Engineer: Which surface does the binder cover on this target, a bacterial polymer-forming cytoskeletal protein?

The target sequence is MLGKSKSTAPASTVETQTAKIGTIIGPGAVFKGDITAPEAIRIDGTLTGNCDCKGNLILGTEGQIKGNIKAQNVILSGKVVGDVDSSGKLELLSTGKLSGNITARSLVIDEDAFFDGRCAMVTNHAAALEIEEEEEPAAADKTDGKASADKY

The starting binder is SHERYRIEIELEEDENGNYRVRIRVYEVEEDGGRRRYRLRLEEVHEVKDGRPEIDFRFPETGLEISVRN

Backbone model:
Amino acid sequence: MLGKSKSTAPASTVETQTAKIGTIIGPGAVFKGDITAPEAIRIDGTLTGNCDCKGNLILGTEGQIKGNIKAQNVILSGKVVGDVDSSGKLELLSTGKLSGNITARSLVIDEDAFFDGRCAMVTNHAAALEIEEEEEPAAADKTDGKASADKY
Amino acid sequence: SHERYRIEIELEEDENGNYRVRIRVYEVEEDGGRRRYRLRLEEVHEVKDGRPEIDFRFPETGLEISVRN
Repeated sequence: MLGKSKSTAPASTVETQTAKIGTIIGPGAVFKGDITAPEAIRIDGTLTGNCDCKGNLILGTEGQIKGNIKAQNVILSGKVVGDVDSSGKLELLSTGKLSGNITARSLVIDEDAFFDGRCAMVTNHAAALEIEEEEEPAAADKTDGKASADKY
Repeated sequence: SHERYRIEIELEEDENGNYRVRIRVYEVEEDGGRRRYRLRLEEVHEVKDGRPEIDFRFPETGLEISVRN
């Protein structure tokens, strides 16, 4: 009794539309380092480092990434500090927070989401030099923790 | 409360390889536990050099969007 998993279809197109997640960082996991993957990545824990995948990236509500992301489609429900380079669509869902710049072909920012940065819509004909300059975004997290000196 | 927005930005390509950026901003309305999206702004910008930048500002008086093309 065999033939339970016969892959007879051309894998490229079907695999793109039905590709399963090849890499999972589960809740509470902490990973420091860069990830490169040929398939989709789901992160529900904390990653400090860059994430480069050929497929889609899904960041769960408890997920955090400190570093840059390169992927096809990106769905963010958690927090990102860094730049996101999507070759397709980026969705920043209502629980998502992103501090950094977005490059994408399609962008959705849901209500209540937090975004601090710039978005560039990029074709292959872009002269990207000016966009990669150091920018001066006002940091959203300002701890005006002025030492309270009592005057009397 | 504060106005809540859903923002959709899409790069559109025609068959000749020309690009447009379409920006849609929806205001979110909650009414009786039901969520509705009302289109508040739709802008279409022809792409000149293939890297338009979009900045978002959320002042107290509403959403501001600027496009550098």

Analyst: It covers two strands and their connecting loop, from R105 to T123. Binder strand 1 pairs with one target strand and strand 4 with the other. The binder has 69 residues, so higher numbers always belong to the target. All structures and binding effects here are computed, with no experimental test.

Engineer: Is R4N+V28H+R35N deleterious to binding?

Analyst: Yes, it is predicted to be, and no reliable pose emerges. R4 and R35, on strands 1 and 3, form salt bridges with target D112 and E111, while strand 2's V28 touches E111. Removing positive charge beside this acidic loop plausibly hurts.

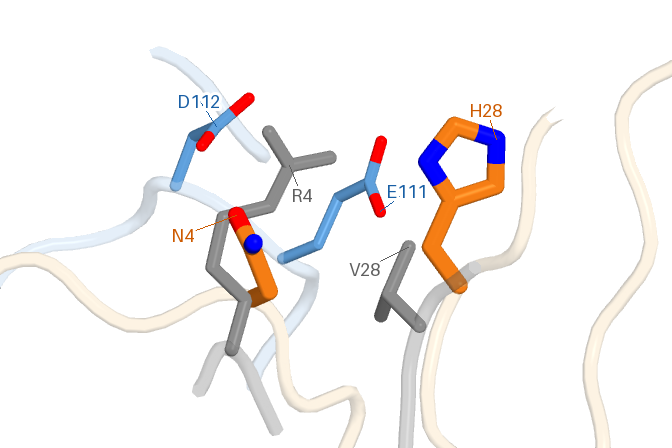
R4N and V28H near target E111 and D112, with old side chains gray, new ones orange and target residues blue. Here and below, any dashes link polar atoms that lie close in one sampled model; the text counts only contacts that most of the models share.

Engineer: Would the binder bind better or worse after E8R+E13I+D49E?

Analyst: Much worse, by prediction, and its placement becomes uncertain. Only E8, on strand 1, has a steady contact beforehand, with target V108. Its charge reversal is a suspect, but is not isolated.

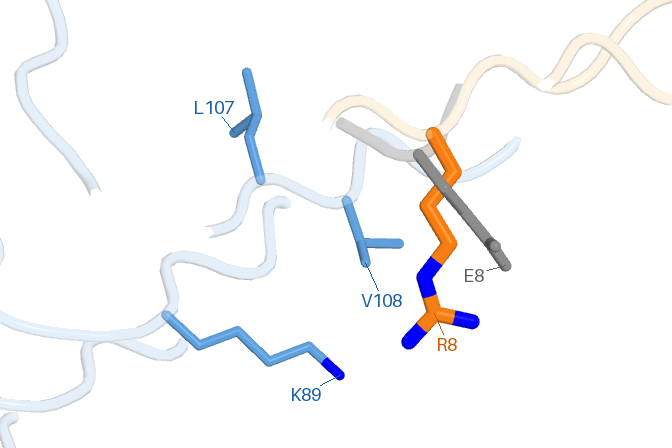
E8R overlaid on the earlier pose, near target K89, L107 and V108.

Engineer: What does P52L do to the strength of the complex?

Analyst: It greatly strengthens the modeled complex and becomes the template, the design later variants build on. This strand 4 position keeps its backbone hydrogen bond to target M121, though both it and I54 stop packing there. The contacts don't explain the gain; perhaps leucine suits a strand better than proline, which lacks a backbone NH.

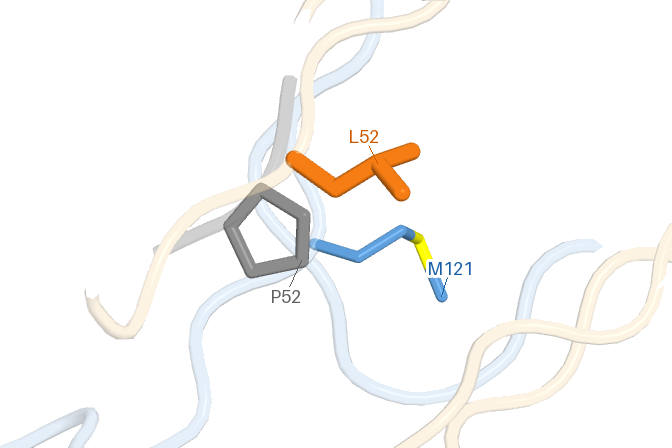
P52L beside target M121.

Engineer: Does I7V+I9V+F58V harm binding?

Analyst: Yes, severely in the prediction, which yields no dependable pose. In the template, I7 and I9 pair with target I109 and L107, and F58 has no steady target contact. Shrinking three hydrophobic residues together may underfill the binder's core or the interface.

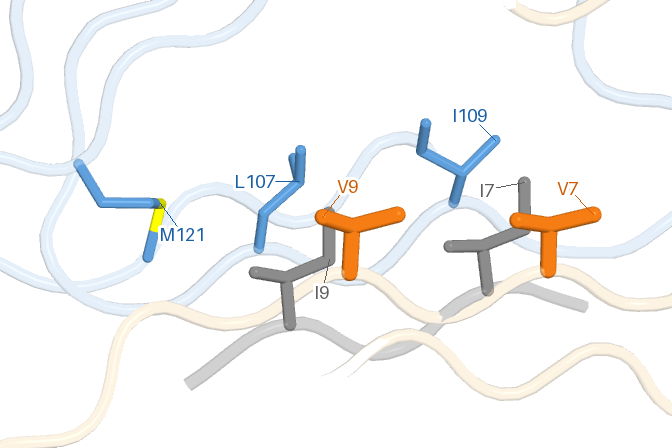
I9V and I7V overlaid on the earlier pose, near target L107, I109 and M121.

Engineer: Is binding better or worse with I9V+R34E+R68F?

Analyst: Better, as modeled, so this is the new template. V9 preserves the backbone pairing and the packing on target L107 and M121, and position 34 stays off the interface. F68, on strand 5, gains contact with target R118, a more natural partner for an aromatic ring than for another arginine. E53 and F56 also gain packing, so credit is hard to assign.

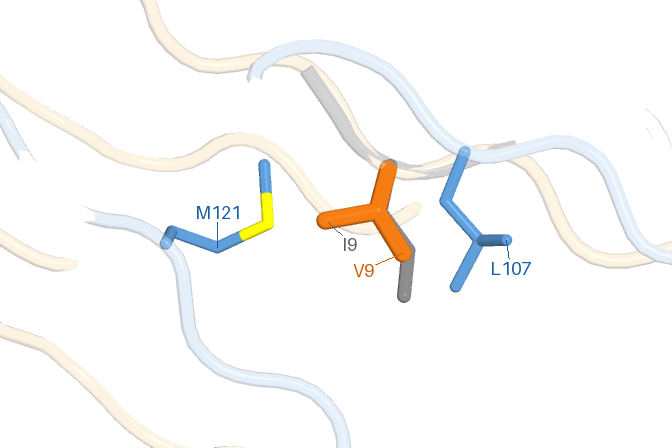
I9V beside target L107 and M121.

Engineer: How does G62Y affect the strength of the complex?

Analyst: It is expected to weaken it. Neither residue at this strand 5 position steadily touches the target, yet the pose shifts and L11 loses its packing on target T123. The fold may depend on glycine's small size or flexibility.

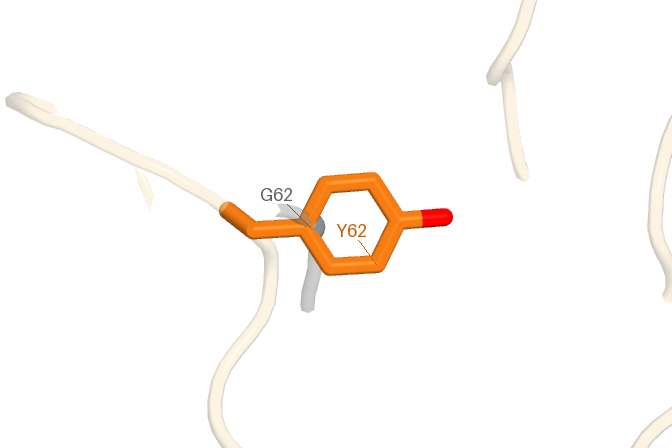
G62Y, with the old binder overlaid on the new pose.

Engineer: Is V21Y+I54L+F56L detrimental?

Analyst: Yes, predicted binding falls. Y21, on strand 2, adds hydrogen bonds to the backbone of target R105 and V122. L54 gains packing on C119 and M121, while L56 trades I109 for C119 and bonds to G117. But the hydrogen bonds from E10 to S106 and L11 to R105 are lost, along with one from G50 to T123, suggesting that the new contacts disturb existing pairing.

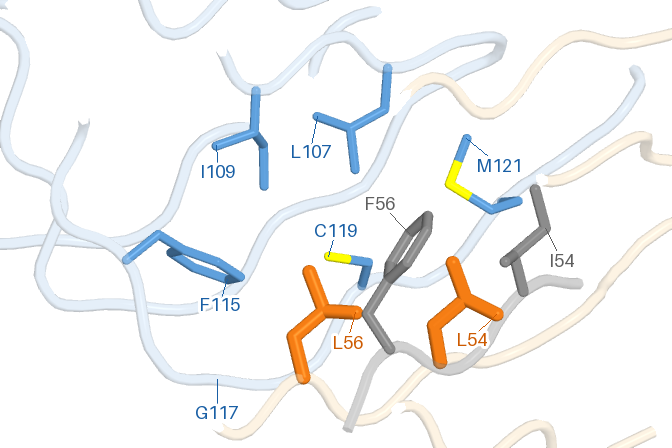
F56L and I54L among target L107, I109, F115, G117, C119 and M121.

Engineer: Would the binder bind better or worse after E10N+H45Y+F68R?

Analyst: Far worse, the prediction suggests, with no settled pose. H45 has no steady contact, but strand 1's E10 hydrogen-bonds to target S106 and F68 rests on R118. Restoring arginine there may introduce repulsion.

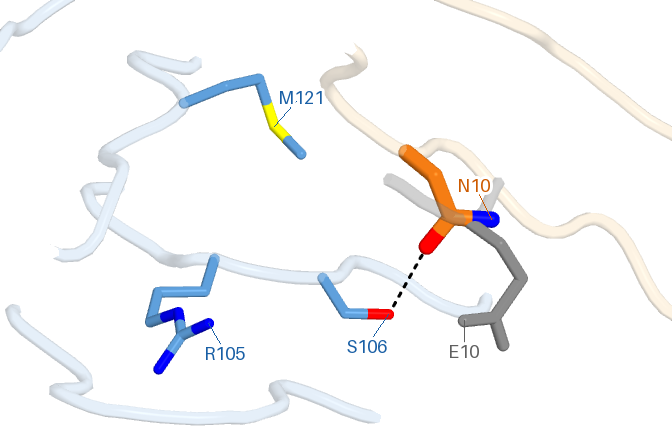
E10N near target R105, S106 and M121.

Engineer: What does E10Y+R35Y+L52F do to the complex?

Analyst: It sharply weakens it in the modeling, leaving the pose unresolved. Bulky rings replace the partners of target S106, E111 and M121. Crowding or the loss of R35's salt bridge could be responsible.

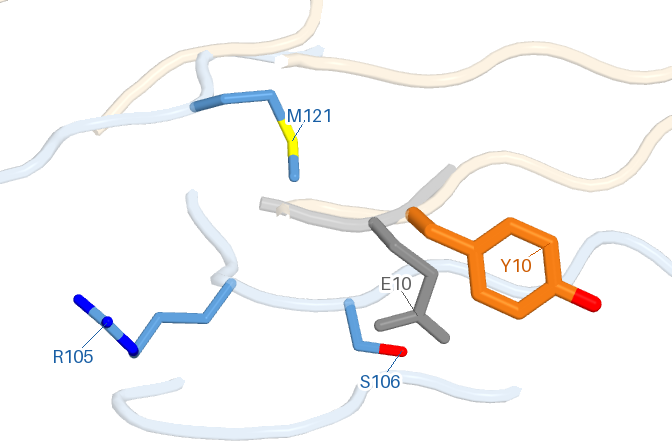
E10Y overlaid on the earlier pose, near target R105, S106 and M121.

Engineer: Is L11Q+V28Y+F68G bad for binding?

Analyst: Yes, the predicted loss is large, and no trustworthy pose forms. L11 packs on target R105 and T123, V28 on E111, and F68 on R118. These become polar, bulky and bare of a side chain, respectively, and any could spoil the fit.

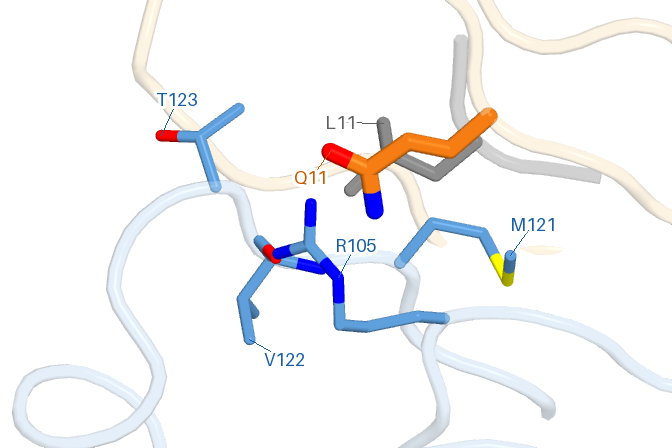
L11Q overlaid on the earlier pose, near target R105, M121, V122 and T123.

Engineer: Does the binder fare better or worse with R51Q+L52G+E53I?

Analyst: Much worse, by prediction. All three strand 4 positions lose their contacts, including packing on target V122, pairing with M121 and the salt bridge to R118. The pose shifts, and S66 pairs with C119. Flexible glycine may loosen the strand just as its charge anchor goes.

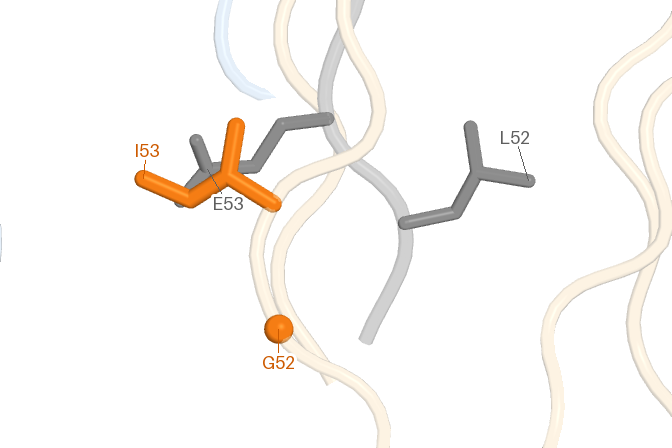
E53I and L52G, with the old binder overlaid on the new pose.

Engineer: What effect does L11T+Y19L+G50N have on the complex?

Analyst: It weakens it considerably in the model. T11 still pairs with target R105, and strand 2's L19 still touches T123. However, N50 only grazes the target where G50 hydrogen-bonds to T123. The pose moves and Y37 loses E111. The loop at position 50 may need a backbone shape that glycine adopts most easily.

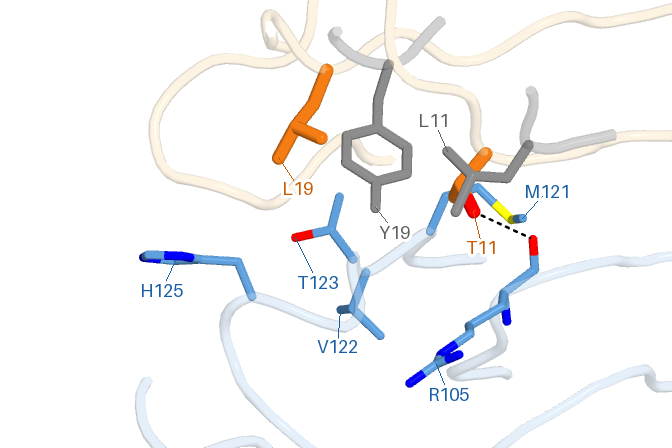
L11T and Y19L near target R105, M121, V122, T123 and H125.

Engineer: Is I7V+F56M+P59A deleterious?

Analyst: No, it is predicted to be advantageous and becomes the template. V7 keeps its pairing with target I109 but stops packing on it. M56 retains I109 and F115 and adds a backbone bond to G117. A59 and R57 now touch F114, and F58 reaches I109 and A113. Removing proline may let strand 4 lie further along the target. The G117 bond alone seems insufficient, since the F56L variant has it too.

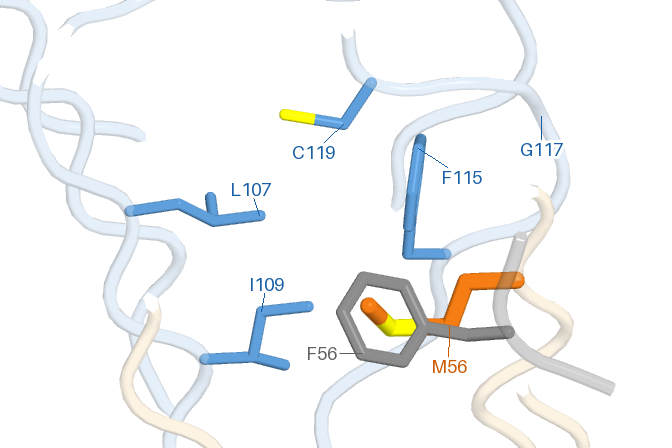
F56M among target L107, I109, F115, G117 and C119.

Engineer: Would binding be better or worse after E3P+E10D+L63V?

Analyst: Worse, according to the model. D10 keeps the hydrogen bond to target S106, and positions 3 and 63 have no steady contact. Even so, Y5 loses its pairing with E111, and M56 and R57 lose packing on I109 and F114, suggesting an indirect effect.

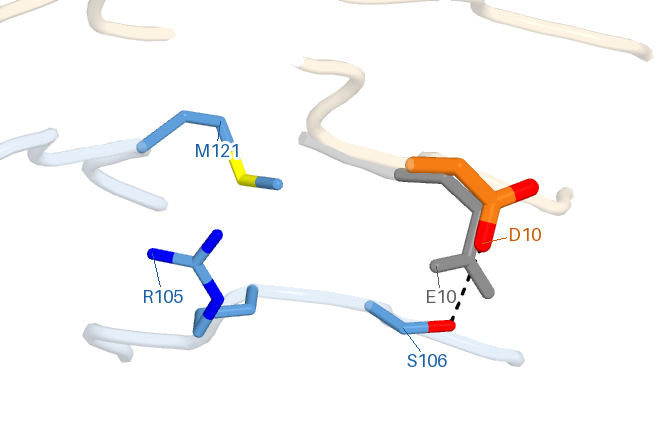
E10D near target R105, S106 and M121, with the old binder overlaid on the new pose.

Engineer: What does L63V alone do to the complex?

Analyst: It greatly weakens the predicted complex. Y5 again loses E111, and R57 loses both F114 and its salt bridge to D116. L63, on strand 5, may support the contacting strands from within the binder. Why the preceding triple suffers less is unclear.

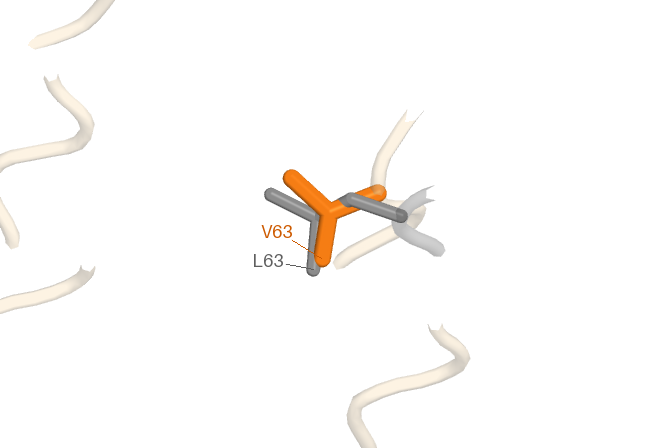
L63V, with the old binder overlaid on the new pose.

Engineer: Does E10D+E53N+F58Q impair binding?

Analyst: Yes, it is expected to. D10 still bonds to target S106, but N53 gives up the R118 salt bridge. Q58 keeps its backbone pairing while exchanging packing on I109, A113 and F115 for hydrogen bonds to the D110 and A113 backbone. Those polar contacts probably compensate poorly for the loss of a well-packed ring.

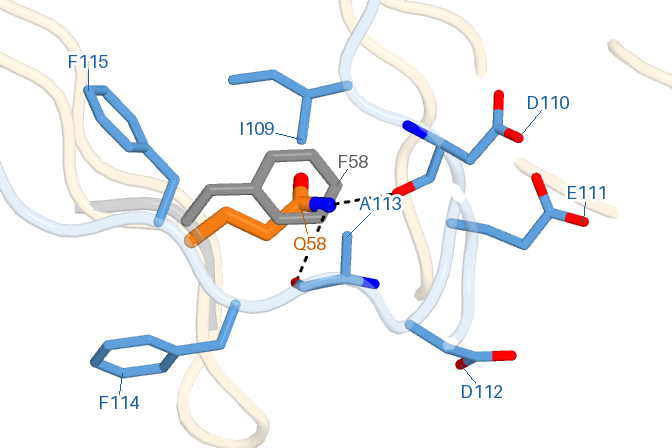
F58Q beside target residues I109 through F115.

Engineer: Which design is best overall, and what does this target want?

Analyst: The best combines I7V+I9V+R34E+P52L+F56M+P59A+R68F. It is predicted to bind far better than the start, with a confidently modeled interface.

Its sequence is SHERYRVEVELEEDENGNYRVRIRVYEVEEDGGERRYRLRLEEVHEVKDGRLEIDMRFAETGLEISVFN

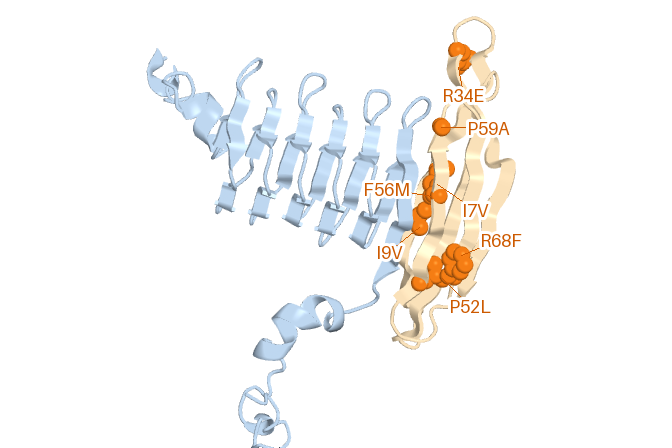
The final complex, with the target pale blue, the binder pale orange and changed side chains as orange spheres.

Analyst: The predictions favor backbone pairing along both target strands, through binder positions 5, 7, 9 and 11 on one side and 50, 52, 54, 56 and 58 on the other. They favor hydrophobic side chains between them: V9 and V21 against target M121, L11 against R105 and T123, and M56 and F58 against I109 and F115.

Around these, they favor complementary charges, with R4, R6, R35 and R57 facing the target's acidic residues, and E53 and D55 facing R118. They also favor keeping G50, G62 and L63, and avoiding proline in strand 4, lost salt bridges and polar replacements at packing positions. Only P52L, G62Y and L63V appear alone, so the other preferences are inferred from grouped replacements and modeled contacts.